Designing a nanobody against ribosomal protein L30

The target is bacterial 50S ribosomal protein L30: MQERVVAKAKKSKKLKITQVRSESGRQEKHRRTLRALGLRHYQHSVVQEDSPTLQGMIRKVSFMLDVQEVEE

The starting nanobody, numbered sequentially along its chain, is: EVQLVESGGGLVQPGGSLRLSCAASGFLFLAFDMSWVRQAPGKGLEWVATINDDGSKKYYVDSVKGRFTISRDNAKKSLYLQMNSLRAEDTAVYYCARVLGDEGGDPRRNEIQHRGQGTLVTVSS

Every structure and change in binding here is predicted, not measured.

What does L100F do? The binder's Leu100, in CDR3, lies against target Arg21 and Phe63 and makes a backbone hydrogen bond to Arg21.

Result: Computed binding goes down, so the starting design remains the parent, the best design so far. The variant cannot be placed reliably; perhaps the ring is too bulky.

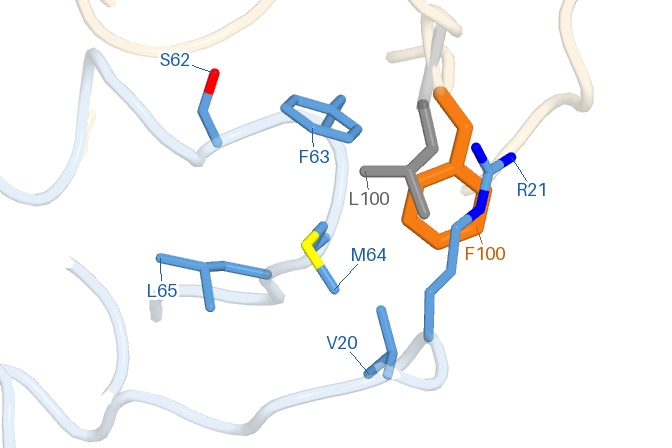
L100F near target Arg21 and Phe63, with the old side chain gray, the new one orange and target residues blue. Each close-up shows one of several predicted models, with close polar atoms joined by dashes; the description keeps to bonds found in a majority of the models.

What about G26R, R98K and G101E together? The glycines make backbone hydrogen bonds to target Glu69 and Arg21, respectively, while Arg98 pairs with target Asp66 and bonds to the Val67 backbone.

Result: The ranking hardly moves, and the parent stays. Both glycine replacements keep their backbone bonds, and Lys98 keeps only the salt bridge. New packing elsewhere may offset lost polar contacts.

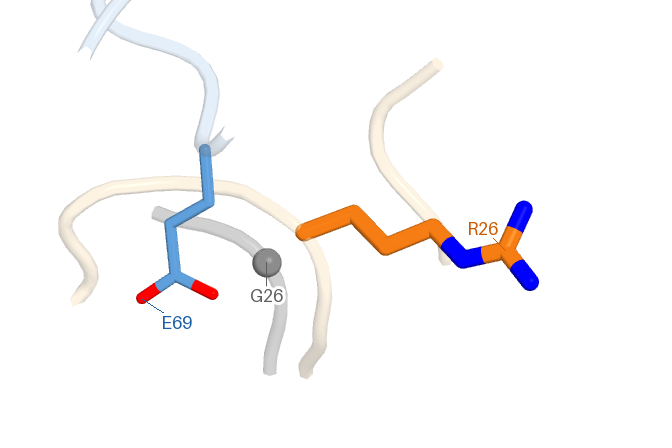
G26R beside target Glu69.

How do Q113Y and H114K fare? Gln113 hydrogen-bonds to the backbone of target Leu65, and His114 grazes target Asp66 and Gln68.

Result: The pair ranks higher and is carried forward. Tyr113 rests on target Val20 and Asp66, Lys114 makes no lasting contact, and binder Leu28 gains packing and a backbone bond with target Val67. The ring plausibly covers more surface, though neither substitution is tested alone.

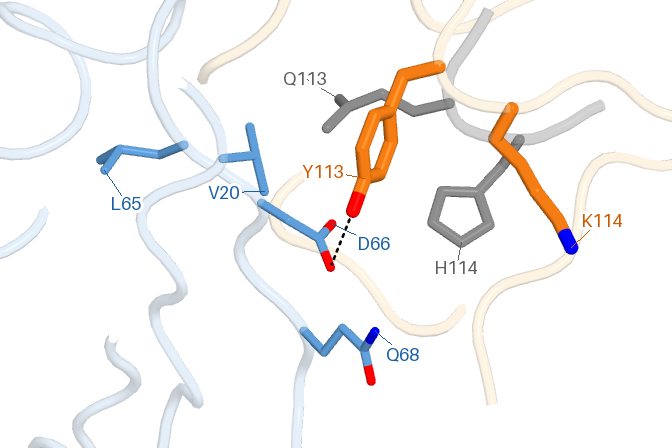
Q113Y and H114K near target Val20, Leu65, Asp66 and Gln68.

In CDR2, Asp54 only brushes target Arg59. What follows from D54W?

Result: The substitution is predicted to improve binding and joins the parent. Trp54 lies against target Arg59, probably because a broad aromatic face suits arginine's flat, charged end.

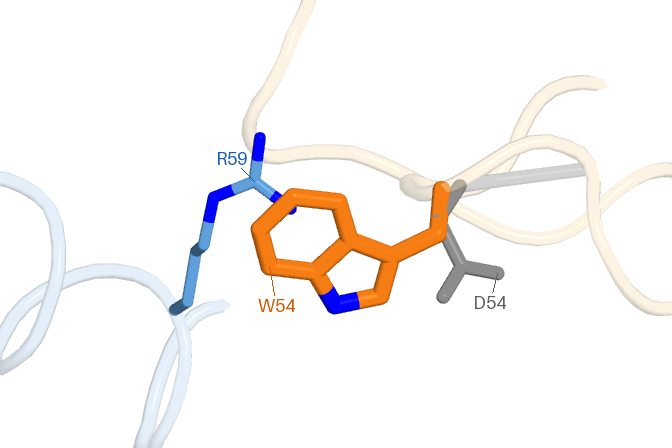
D54W beside target Arg59.

What of three tyrosines, L30Y, G101Y and E111Y? Leu30 touches target Gln55 and has a backbone bond to Arg59. Gly101 and Glu111 hold target Arg21 by a backbone bond and a salt bridge, respectively.

Result: The calculation strongly disfavors the set, which is dropped. No dependable binding arrangement emerges. Crowding or removal of the salt-bridging charge could be responsible.

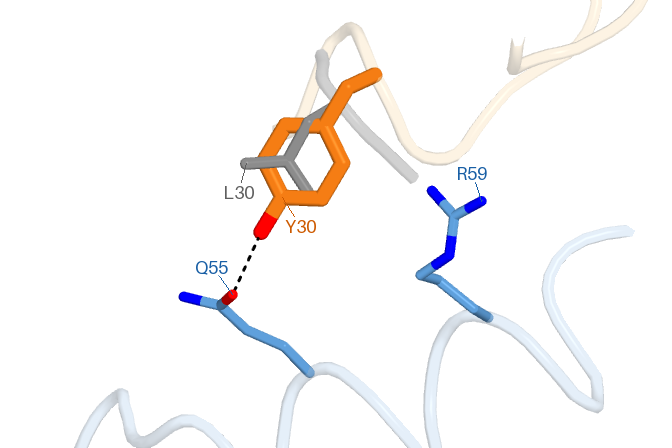
L30Y near target Gln55 and Arg59.

The binder's Asp106, in CDR3, has no stable contact with the target. Does D106N matter?

Result: It ranks lower and is not kept. Asn106 also stays off the target, while binder Asp102 loses a salt bridge to target Arg21. An indirect effect on the loop is possible, but the contacts do not settle the cause.

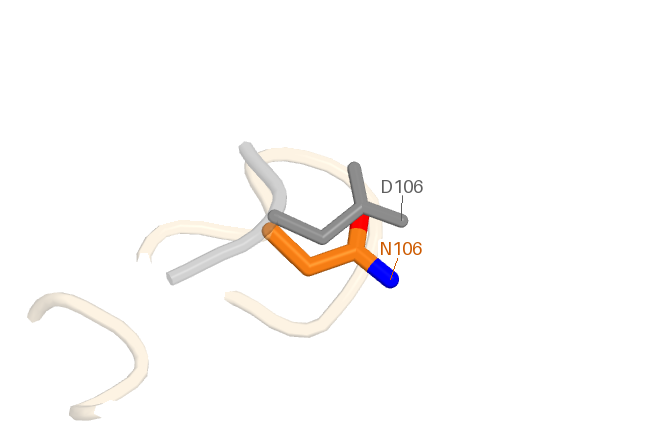
D106N, with no target residue near enough to draw.

In CDR1, Leu28 nestles among target Gln55, Ile58 and Val67, bonding backbone to backbone with Val67. What happens with L28N?

Result: Computed binding falls sharply, and leucine stays. The complex has no trustworthy pose. Asparagine is similar in size but polar, so it probably suits this greasy patch poorly.

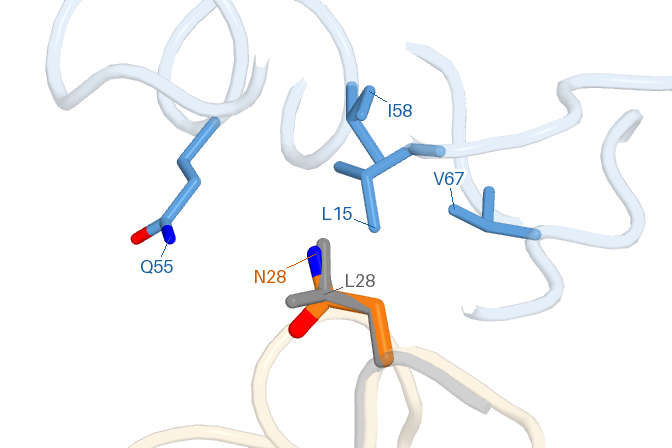
L28N laid onto the parent's pose, near target Leu15, Gln55, Ile58 and Val67.

And L28I, which offers the same target patch an isomer of leucine?

Result: This too is expected to hurt badly and is discarded, again without a reliable pose. Hydrophobicity alone seems insufficient: isoleucine branches nearer the backbone and may not fit.

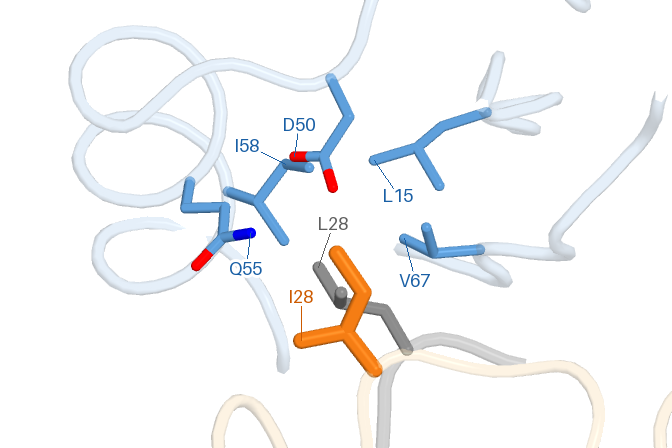
L28I near target Leu15, Gln55, Ile58 and Val67.

Gly26, in CDR1, shares a main-chain hydrogen bond with target Glu69. What does G26K bring?

Result: Computed binding goes up, and Lys26 enters the parent. The bond persists and a little packing is lost elsewhere, while binder Lys77 no longer sits near the like charge of target Lys13. Better electrostatics may be the reason, although Lys26 forms no salt bridge.

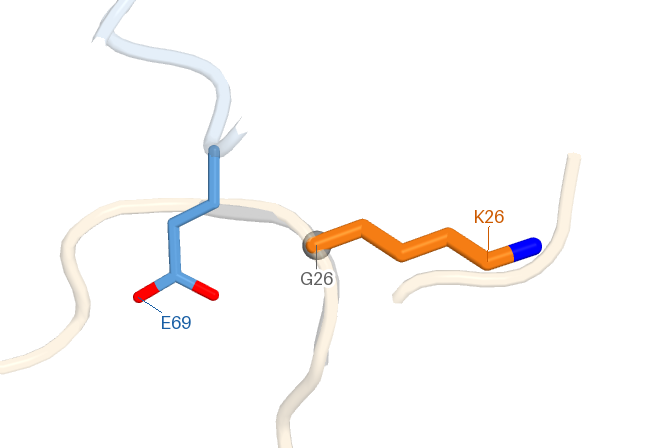
G26K beside target Glu69.

How does a step combining L28N, F32L and E103I turn out? Leu28 contacts target Ile58 and Val67, Phe32 covers target Ser62, Leu65 and Val67, and Glu103 meets target His30.

Result: It ranks far lower, has no well-defined placement and is rejected. L28N was already very costly alone, so the other two substitutions cannot be judged.

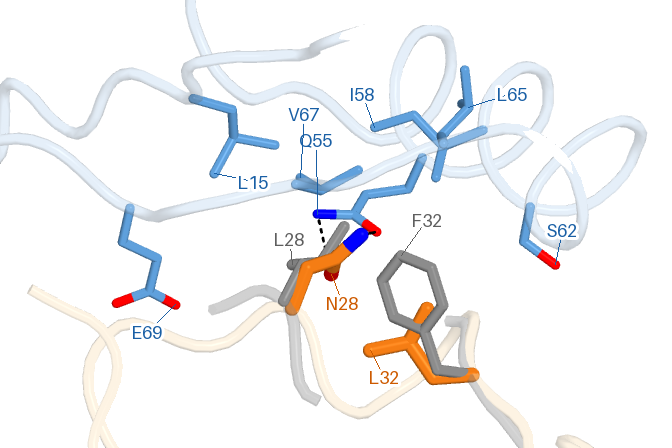
L28N and F32L near target Ile58, Ser62, Leu65 and Val67.

What if F32W enlarges the CDR1 ring that sits on target Ser62, Leu65 and Val67?

Result: The change is predicted to impair binding severely, so Phe32 remains. The pose becomes uncertain, suggesting too little room for tryptophan.

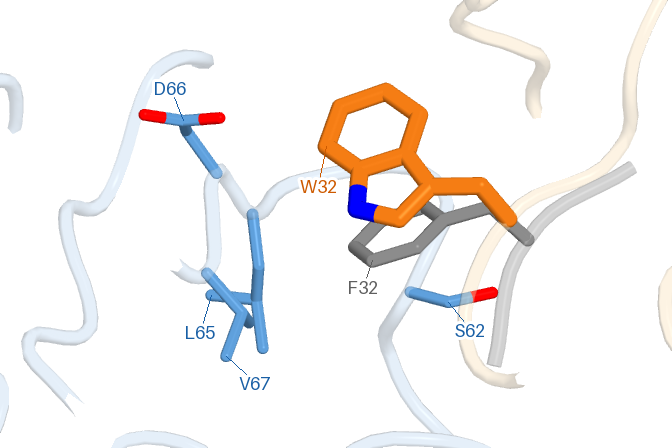
F32W near target Ser62, Leu65 and Val67.

Where do K26N, L28Y and L30Y lead? The old residues make backbone bonds to target Glu69, Val67 and Arg59, respectively, and Leu28 also presses against target Ile58 and Val67.

Result: The trio is heavily disfavored by the calculation and set aside. Asn26 loses its bond, yet Tyr28 adds target Leu15, Asp50 and Gln55 to its contacts, and Tyr30 reaches Gln55 too. More contacts need not mean a better fit; the rings may strain the loop.

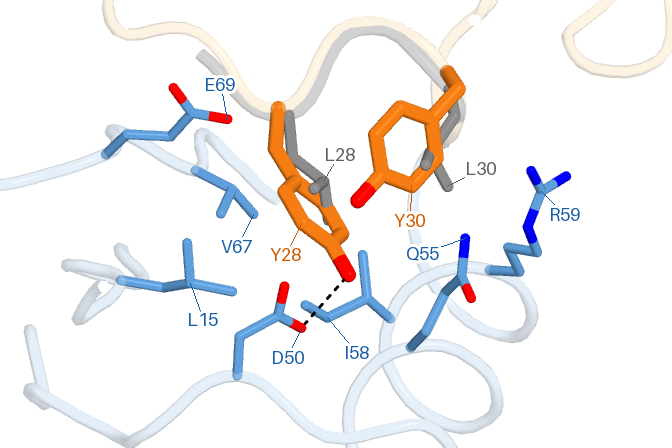
L28Y and L30Y near target Leu15, Asp50, Gln55 and Arg59.

What about the beta-branched set L30I, R98I and L100V? Leu30 has its backbone bond to target Arg59, Arg98 pairs with target Asp66, and Leu100 leans on target Arg21 and Phe63.

Result: Computed binding drops steeply, leaving the parent unchanged. No convincing pose is found. Isoleucine cannot replace the salt bridge, which may explain part of the loss.

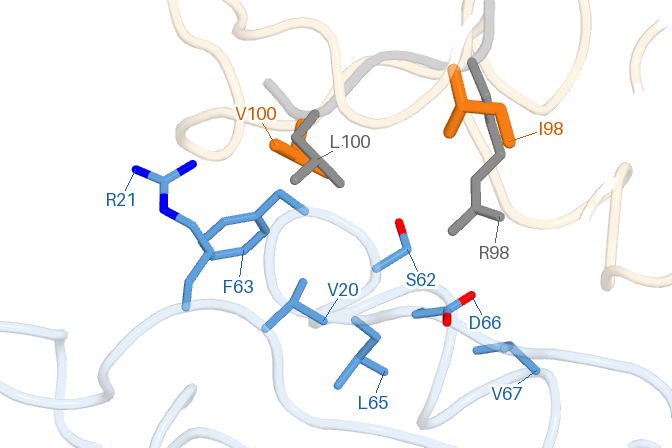
L100V and R98I near target Arg21, Phe63 and Asp66.

Tyr113 lies on target Val20 and Asp66, now also hydrogen-bonding to the latter. How does Y113R compare?

Result: Predicted binding is about level, and tyrosine stays. Arg113 keeps the Val20 contact but does not pair with Asp66. Its long side chain, with extra packing in CDR1, may compensate.

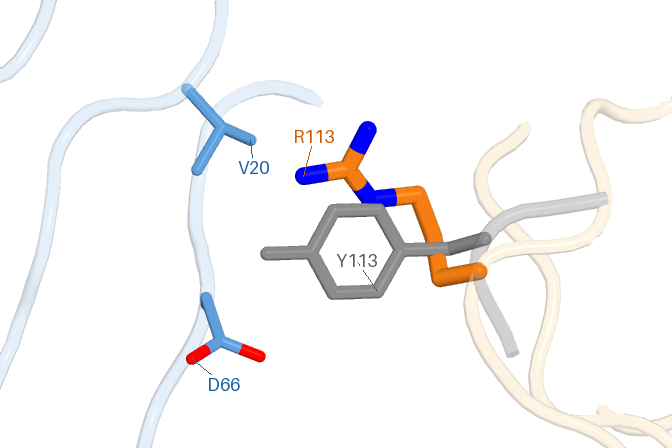
Y113R near target Val20 and Asp66.

What comes of L30S, W54D and R108F? Leu30 meets target Arg59 through a backbone bond and Trp54 through packing, while Arg108 has no regular partner on the target.

Result: The variant ranks alongside the parent and is not adopted. Ser30 keeps the bond, and neither Asp54 nor Phe108 engages the target. Added packing by binder Leu28, Leu100 and Glu103 may balance the missing tryptophan.

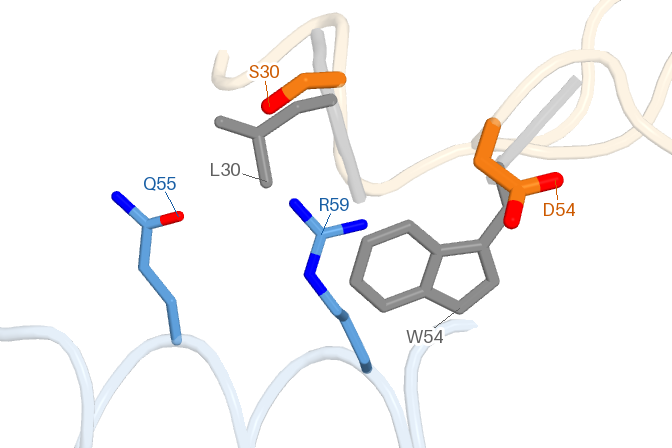
L30S and W54D near target Gln55 and Arg59.

The binder's Lys58 in CDR2, and Gly104 and Arg108 in CDR3, all lack persistent target contacts. What do K58I, G104N and R108Y do?

Result: The calculation favors them, and all three pass into the parent. Only Asn104 reaches the target, hydrogen-bonding to Gln27. Binder Glu103 gains a salt bridge to target Arg26, while binder Asp102 loses its own to Arg21. A better-seated CDR3 is a plausible reason, but the credit belongs to the set.

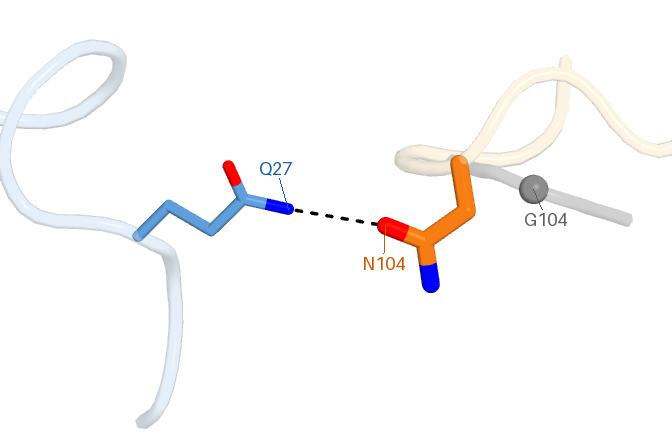
G104N beside target Gln27.

How about L30V with the reversions W54D and Y113Q? Leu30 contacts target Gln55 and Arg59, Trp54 covers that same arginine, and Tyr113 sits on target Val20 and Asp66.

Result: This step is expected to hurt greatly and is abandoned. Val30 and Asp54 only skim the target, and Gln113 returns to the backbone of target Leu65. Losing packing at several sites together is the likely cost.

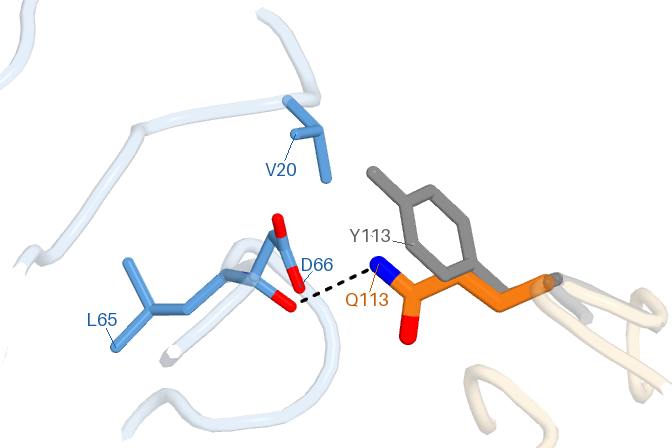
Y113Q near target Val20, Leu65 and Asp66.

Phe27, in CDR1, makes only glancing contact with target Val67, Gln68 and Glu69. What is the effect of F27I?

Result: It ranks far below the parent, which stands. Ile27 touches just as lightly, but binder Leu30 and Phe32 lose some packing and Arg98 loses its salt bridge to target Asp66. Phe27 may brace the loops from within.

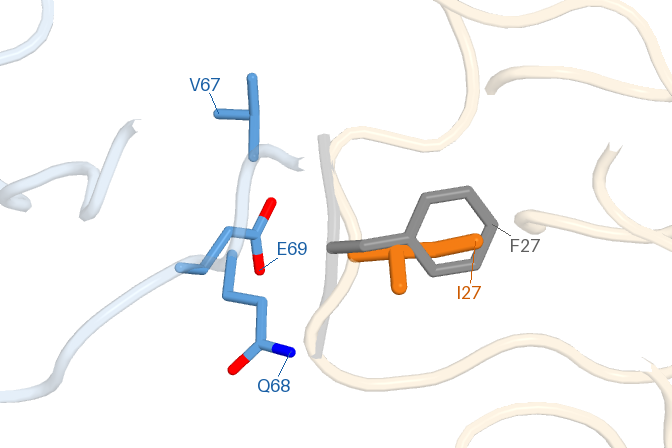
F27I near target Val67, Gln68 and Glu69.

Does F32W behave differently in the present parent, where Phe32 still contacts target Ser62, Leu65 and Val67?

Result: Computed binding again goes far down, with no settled pose, and the substitution is rejected. The apparent size limit survives the changes elsewhere.

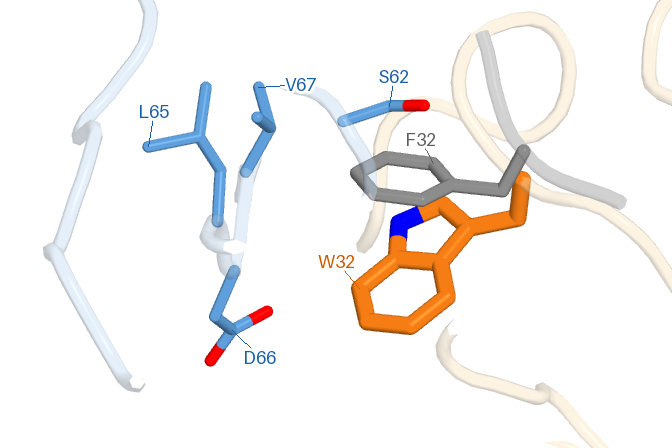
F32W near target Ser62, Leu65, Asp66 and Val67.

The best design carries G26K, D54W, K58I, G104N, R108Y, Q113Y and H114K. It ranks far above the start in predicted binding, with a confidently modelled interface: EVQLVESGGGLVQPGGSLRLSCAASKFLFLAFDMSWVRQAPGKGLEWVATINDWGSKIYYVDSVKGRFTISRDNAKKSLYLQMNSLRAEDTAVYYCARVLGDENGDPYRNEIYKRGQGTLVTVSS

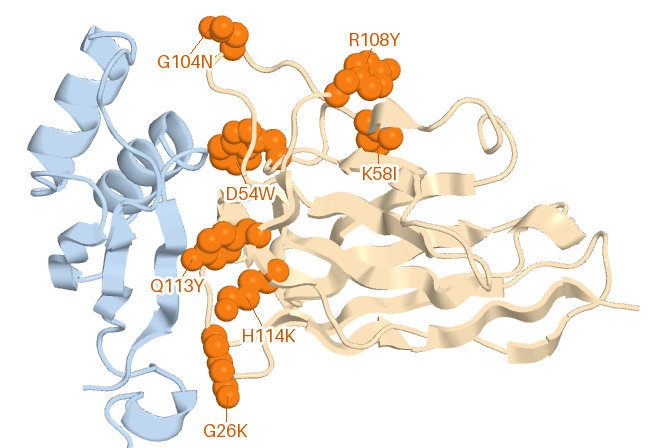
The whole final complex, target pale blue and binder pale orange, with side chains that differ from the start as orange spheres.

What, then, does this target want? In CDR1, the predictions favor Leu28 against target Leu15, Ile58 and Val67, Phe32 over target Ser62, Leu65 and Val67, and Phe27 as a probable support. Backbone bonds from binder positions 26, 28, 30 and 31 anchor the loop, with lysine preferred to glycine at 26.

Around this core, they favor complementary charges: binder Asp53, Lys77, Arg98, Glu103 and Glu111 pair with target Arg59, Glu69, Asp66, Arg26 and Arg21, respectively. They also favor Trp54 on target Arg59, Leu100 against target Arg21, and tyrosine, or about equally arginine, at 113 on target Val20. The polar Asn104, bonding to target Gln27, belongs to a favored set.

The predictions argue against asparagine or isoleucine at 28, tryptophan at 32, phenylalanine at 100 and stripping several packing contacts at once. They also counsel care with binder residues such as Phe27 and Asp106, which matter despite having little or no contact with the target.